# Nanobody mutations against peptidase M15A

The target is bacterial peptidase M15A: MNLSLNFSTDELETSQTAIRAGRPNKIPTHLLPNAKHLAQTILQPLRDYVMRPVFVTSGFRSGWLNRKVGGSPASAHVLALAADLVVTGMTPMQVCDLIDRIDLPYDQLIYEFGRWTHVSAAEPGKVPRRQKLTIGWRGNEVVTLAGFVPIIDGVIV

Starting nanobody, numbered sequentially along the chain: EVKLVESGGGLVQPGGSLRLSCAASGSIFSDGLSGWYRQTPGKQRDLVADIIGASITYYGDSVKGRFTISRDNTKNTVYLQMNSLKPEDTAVYYCYGLNASKVLYWGQGTQVTVSS

Structure prediction before any mutation:
């Protein structure tokens, strides 16, 4: 099902864990409005601006999948409101800066481990928080900081 | 509980090859970030290579073109193929993985020694 010109339910549903388990990871009908909202207000405008591939490395996670990969029960991925993504030819920091600079209506925008951008939308009709975060490690611990902070080899600098 | 088990280290001559393996007891590697760090005595860990999902890879500058990271979807295993090995590649190589809640898992490390 197409959610926007360049994004479909298949792309948000893709999971190697689900494939290996032989179990479906399908966005339920009641969450399709959320998936459309994320794609139309954030993913598609980003794709239109960069004019290059935007790869969703993790999108929707069904309850069983989220538990299997160790995700939080409160994750926006479970609500079809979040995507982890990379953009061909751009660093994740550059992608975070771009999403913020072109004023896309994100709820959370997270620079994670120097390797991907996590972006979420607020539910349709709700005011987004526009929260900017960095997640990385310091020593052997995972830490979260406000704003976009440089990361080298997974380590917050 | 997730457990990471490395194998494939050893002694090799300069210009030789080794293949490191890291098997996980859970599904941590299939959709998440996983890869390899290395550490020499008295130095900080270097990120060697990592992979996200099926195909998004990163390589450190000193190993790019010589090392290849890959994932076996059927065995929950991440591989590091190391070709054209140099003495400066001598280190303990650690596998790591990150689950969807950002919990970090490390292997015990495997020694790679490149010496004539």
């Amino acid at each position: 099902m197409n959610l926007s010109l360049n994004f479909s339910t298949d792309e948000l549903e893709t999971s190697q864990t689900a494939i290996r388990a032989g179990r479906p990871n399908k966005i339920p009908t009641h969450l399709l409005p959320n998936a459309k909202h994320l794609a139309q207000t954030i993913l598609q405008p980003l794709r239109d601006y960069v004019m290059r591939p935007v790869f969703v490395t993790s999108g929707f996670r069904s309850g069983w999948l989220n538990r299997k990969v160790g995700g939080s029960p409160a994750s926006a991925h479970v609500l079809a409101l979040a995507a982890d993504l990379v953009v061909t030819g751009m660093t994740p920091m550059q992608v975070c800066d771009l999403i913020d600079r072109i004023d896309l209506p994100y709820d959370q925008l997270i620079y994670e481990f120097g390797r991907w951008t996590h972006v979420s939308a607020a539910e349709p009709g709700k005011v987004p928080r526009r929260q900017k975060l960095t997640i990385g490690w310091r020593g052997n611990e995972v830490v979260t900081l406000a704003g976009f902070v440089p990361i080298i080899d997974g380590v917050i600098v | 509980e997730v457990k990471l088990v490395e194998s494939g280290g050893g002694l090799v001559q300069p210009g030789g090859s080794l293949r490191l393996s890291c098997a996980a007891s859970g599904s941590i590697f299939s959709d998440g970030l996983s890869g390899w760090y290395r550490q020499t005595p008295g130095k900080q860990r270097d990120l060697v290579a990592d992979i996200i999902g099926a195909s998004i890879t990163y390589y450190g500058d000193s190993v790019k073109g010589r090392f290849t990271i890959s994932r076996d979807n059927t065995k929950n295993t991440v591989y590091l193929q190391m070709n054209s090995l140099k003495p400066e590649d001598t280190a303990v190589y650690y596998c790591y993985g990150l689950n969807a809640s950002k919990v970090l898992y490390w292997g015990q490390g495997t020694q790679v020694t490149v010496s004539s």

All structures and outcomes here came from computational prediction rather than measurement, and real binding may differ.

Trial 1. L104R replaced a leucine in the nanobody's CDR3 that packed against target W137. The mutation was predicted to stabilize the complex and became the baseline. Arginine still lay against W137, and binder L98 now touched that ring too, although CDR1 lost some contacts with target Q16, R20 and K68. A likely explanation is that arginine can cover an aromatic face while also offering it a positive charge.

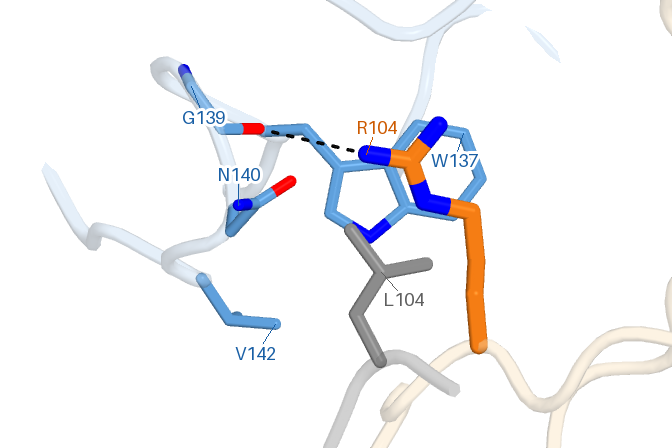
L104R near target W137, G139, N140 and V142, with the old side chain in gray, the new one in orange and target residues in blue. These views use one predicted model apiece and draw its polar contacts as dashes; only those that persist from model to model count as bonds in the text.

Trial 2. G53P changed a CDR2 glycine that had no consistent contact with the target. Predicted binding was greatly improved, and the mutation was carried forward. Proline took over from binder I52 in packing against T57 on a target strand. CDR1 regained contact with target Q16 and K68, and binder R71 no longer sat close to the like-charged target R20. Proline may have helped both by adding nonpolar surface and by stiffening the loop.

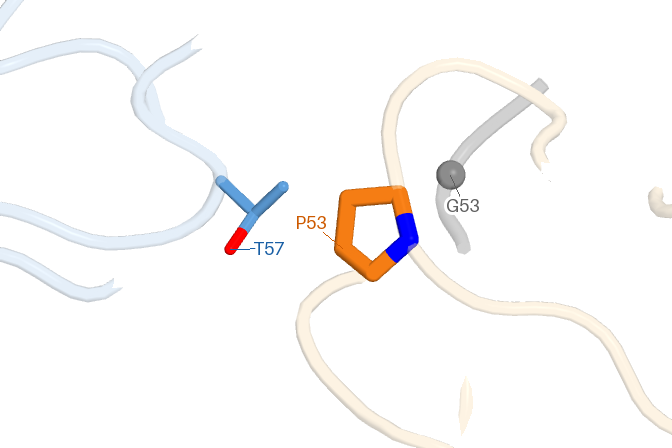
G53P beside target T57.

Trial 3. L98Y put an aromatic ring in place of the CDR3 leucine that rested on target F113 and W137. This variant was a much poorer predicted binder and was dropped. Tyrosine kept both contacts and also reached target V142, but nearby binder S101 lost its hydrogen bonds to target G70. The larger side chain probably shifted CDR3, costing more than the extra packing returned.

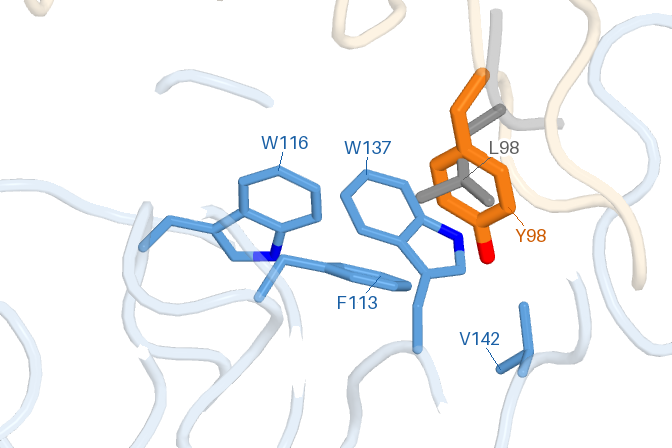
L98Y with target F113, W116, W137 and V142.

Trial 4. Y58L altered a CDR2 tyrosine that packed against target R115 and hydrogen-bonded to its backbone. The mutation was predicted to destabilize the complex, so tyrosine stayed. Leucine still touched R115 but could not form the hydrogen bond, while binder D50 and I56 picked up contacts with that arginine. Both the ring and the hydroxyl were gone, so this trial alone could not show which mattered.

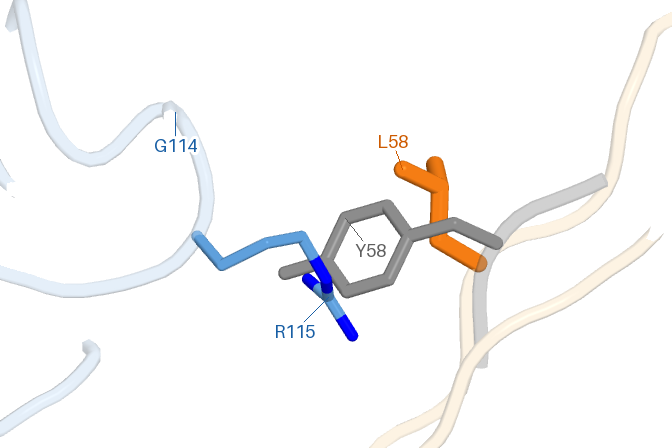
Y58L next to target G114 and R115.

Trial 5. S101T added a methyl group to a CDR3 serine. The serine's backbone was hydrogen-bonded to that of target G70, and its side chain to the backbone of G70 and S72. Predicted binding was sharply reduced, and the baseline stood. Threonine made none of these bonds and only grazed target V142. Branching so close to the backbone may have been incompatible with a tight approach to this glycine-rich target loop.

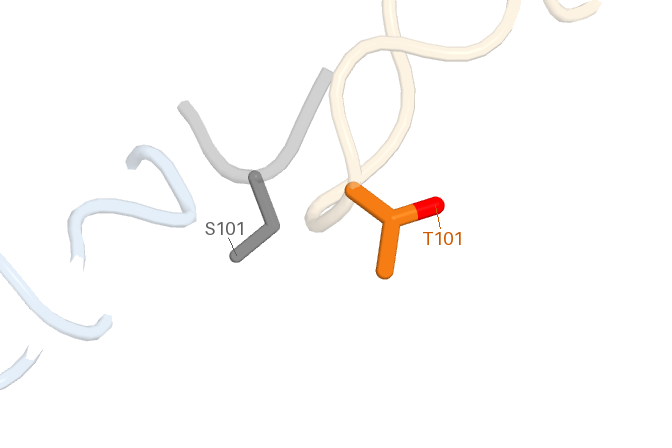
S101T, with the previous binder laid onto the new pose and no target residue close enough to be drawn.

Trial 6. S101D placed an acidic side chain at the same serine, which was bonded to target G70 and S72. Predicted binding was essentially unchanged, and serine was retained. Aspartate lost the side-chain hydrogen bonds but preserved the backbone pairing with G70. Set beside the threonine result, this suggested that the backbone pairing mattered more than the serine hydroxyl.

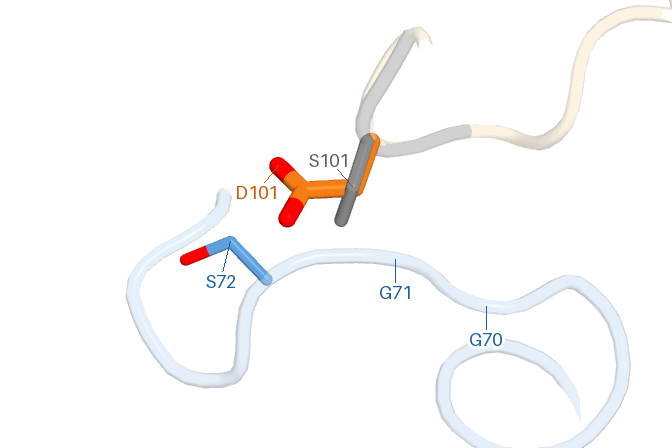
S101D alongside target G70, G71 and S72.

Trial 7. L98I exchanged the CDR3 leucine contacting target F113 and W137 for its isomer. The variant was expected to be neither a stronger nor a weaker binder, so the baseline kept leucine. Isoleucine packed against the same two rings, and binder L33 gained a contact with F113. The site apparently tolerated a different shape when size and nonpolar character were preserved.

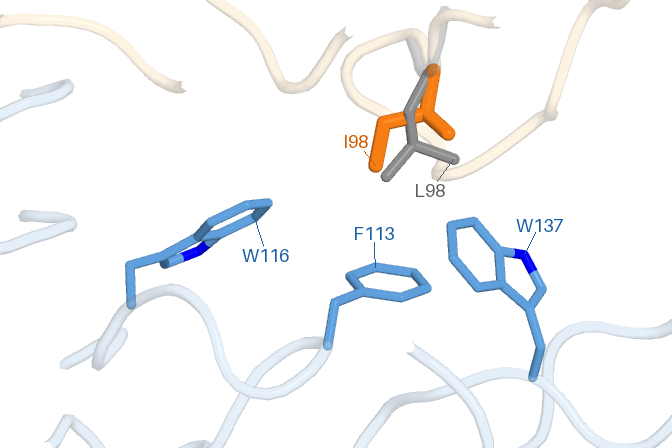
L98I with target F113, W116 and W137.

Trial 8. Y58F removed the hydroxyl from the CDR2 tyrosine that lay against target R115 and bonded to its backbone. The result was a better predicted binder and became the new baseline. Phenylalanine kept the packing without the hydrogen bond, which pointed to the ring as the feature missed in Y58L. The contacts did not explain the gain itself, though a hydroxyl can cost more to strip of water than its hydrogen bond repays.

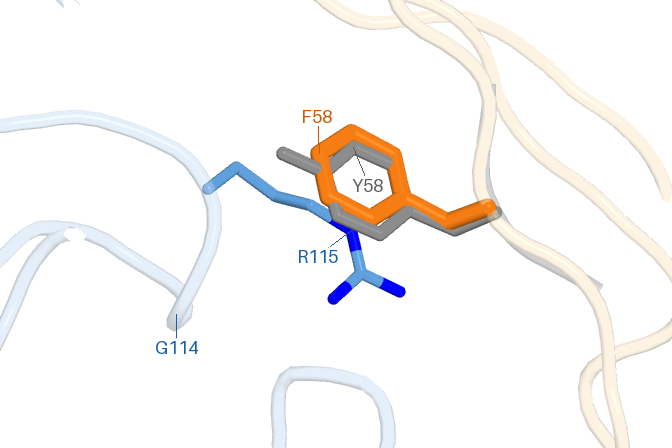
Y58F next to target G114 and R115.

Trial 9. K102H replaced a CDR3 lysine that formed a salt bridge with target E112 and packed against F113 and V142. The mutation was predicted to leave the stability of the complex about the same and was not adopted. Histidine hydrogen-bonded to E112, kept both packing contacts and added one with target I135. A polar bond with extra packing seemed able to stand in for the salt bridge.

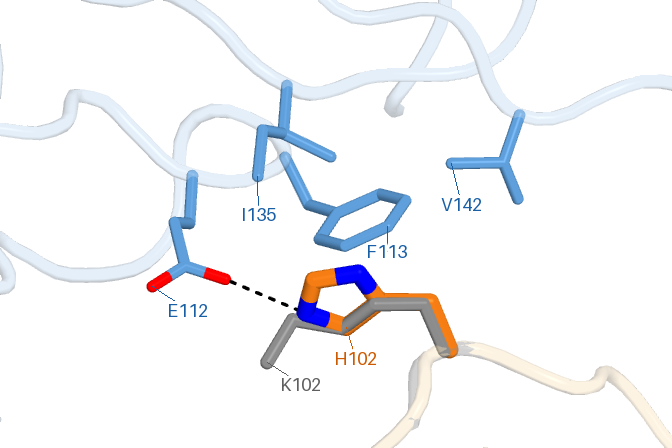
K102H among target E112, F113, I135 and V142.

Trial 10. F58I substituted a branched aliphatic side chain for the CDR2 ring resting on target R115. This design was expected to be a far weaker binder, and phenylalanine remained. Isoleucine still touched R115, while contacts shifted elsewhere, including the loss of the hydrogen bond from binder S30 to target R20. As with leucine, a side chain lacking a flat aromatic face probably made a poor partner for the arginine.

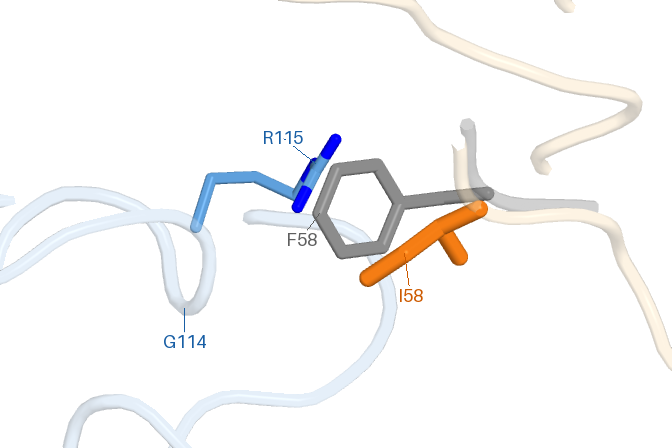
F58I next to target G114 and R115.

Trial 11. L98T introduced a smaller, polar residue at the CDR3 leucine that packed against target F113 and W137. Predicted binding was reduced, leaving the baseline as it was. Threonine reached W137 but not F113. Binder S101 also lost its bond to target S72, and binder K102 its contact with target V142. Threonine was probably too short and polar to bridge the two rings as leucine and isoleucine did.

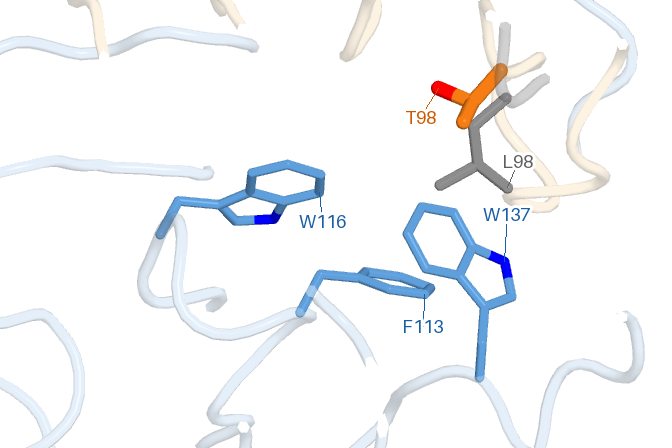
L98T with target F113, W116 and W137.

Trial 12. R104L restored the starting leucine in place of the CDR3 arginine lying on target W137, now with G53P and Y58F present. The reversion was predicted to destabilize the complex, so arginine was kept. Leucine only brushed target W137, N140 and V142, and new contacts from binder L33 and Y37 to W137 evidently did not compensate. This agreed with the first trial and suggested that arginine's length or charge suited the tryptophan.

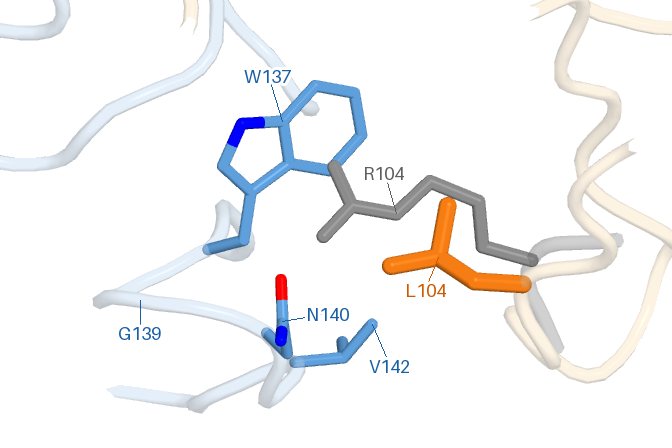
R104L near target W137, G139, N140 and V142.

Trial 13. F58V shortened the CDR2 side chain that packed against target R115. The variant was a far poorer predicted binder and was discarded. Valine remained in contact with R115, but binder I52 lost its own contact with that residue. Leucine, isoleucine and valine had each fallen short of an aromatic baseline, which suggested that nonpolar contact alone was insufficient and that the ring's breadth or its attraction to the arginine's charge mattered.

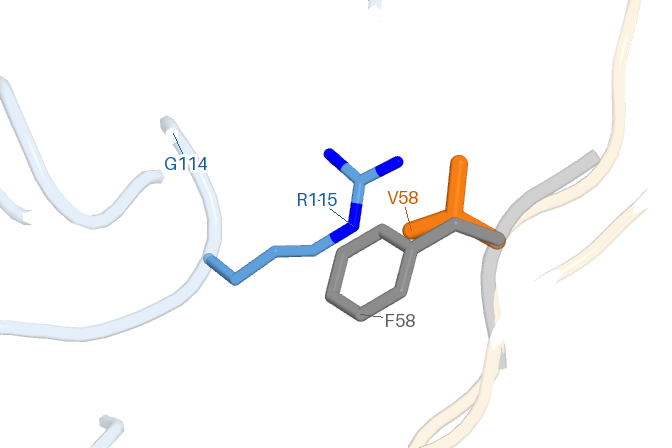
F58V next to target G114 and R115.

Trial 14. L98W brought the largest aromatic side chain to the CDR3 leucine touching target F113 and W137. Predicted binding was greatly reduced, and leucine stayed. The complex could not be modelled with confidence, so no new contacts could be assigned. Together with the tyrosine result, this suggested that the site had too little room for a large ring.

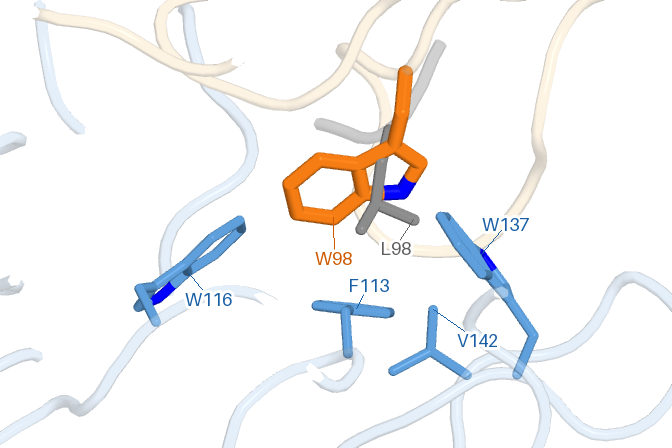
L98W with target F113, W116, W137 and V142.

Trial 15. D31S changed a CDR1 aspartate that packed against target S15 and hydrogen-bonded to the side chains of S15 and T17 and the backbone of Q16 and T17. The mutant was expected to be a weaker binder and was not kept. Serine lost this whole network and touched target V69 instead, although binder S30 gained a bond to T17. The carboxylate had probably capped the start of the target helix, accepting several hydrogen bonds in a way that one hydroxyl could not.

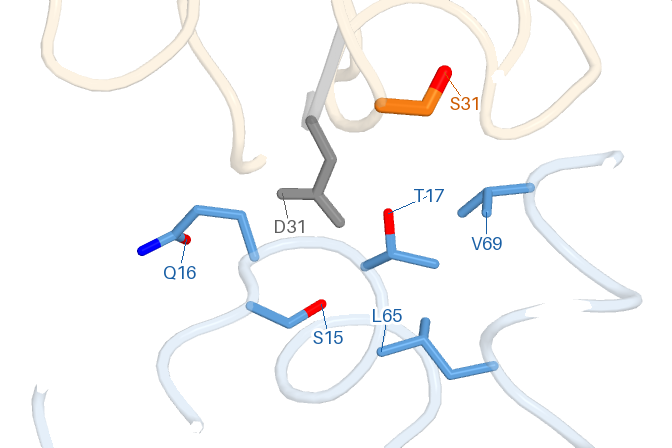
D31S with target S15, Q16, T17, L65 and V69.

The best design overall came from trial 8 and carried G53P/Y58F/L104R. It was a much better predicted binder than the starting nanobody, with a confidently modelled interface.

Final sequence: EVKLVESGGGLVQPGGSLRLSCAASGSIFSDGLSGWYRQTPGKQRDLVADIIPASITFYGDSVKGRFTISRDNTKNTVYLQMNSLKPEDTAVYYCYGLNASKVRYWGQGTQVTVSS

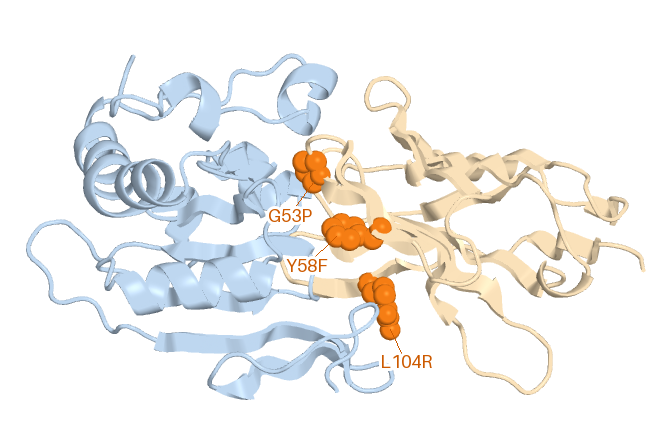
The final complex, with the target in pale blue, the binder in pale orange and side chains that differ from the start as orange spheres.

Against this target, the predictions favored a particular kind of side chain at each contact point. In CDR1, aspartate at 31 suited the start of the target helix around S15, Q16 and T17. In CDR2, proline at 53 against target T57 gave the largest predicted gain. Position 58 did best with an aromatic ring against target R115, phenylalanine ahead of tyrosine. Binder L33, D50 and I52 also gathered around R115, with D50 forming a salt bridge, but these positions were not varied.

In CDR3, the predictions favored a medium-sized aliphatic residue, leucine or isoleucine, at 98 against target F113 and W137, and arginine over leucine at 104 against W137. Position 101 accepted serine or aspartate, both of which kept the backbone pairing with target G70. Position 102 accepted lysine or histidine as a partner for target E112.

The predictions argued against aliphatic residues at 58, large rings or threonine at 98, threonine at 101 and serine at 31. Extra contacts alone were a poor guide, since they often appeared in weaker predicted binders that had lost an aromatic partner for target R115 or the backbone pairing with target G70.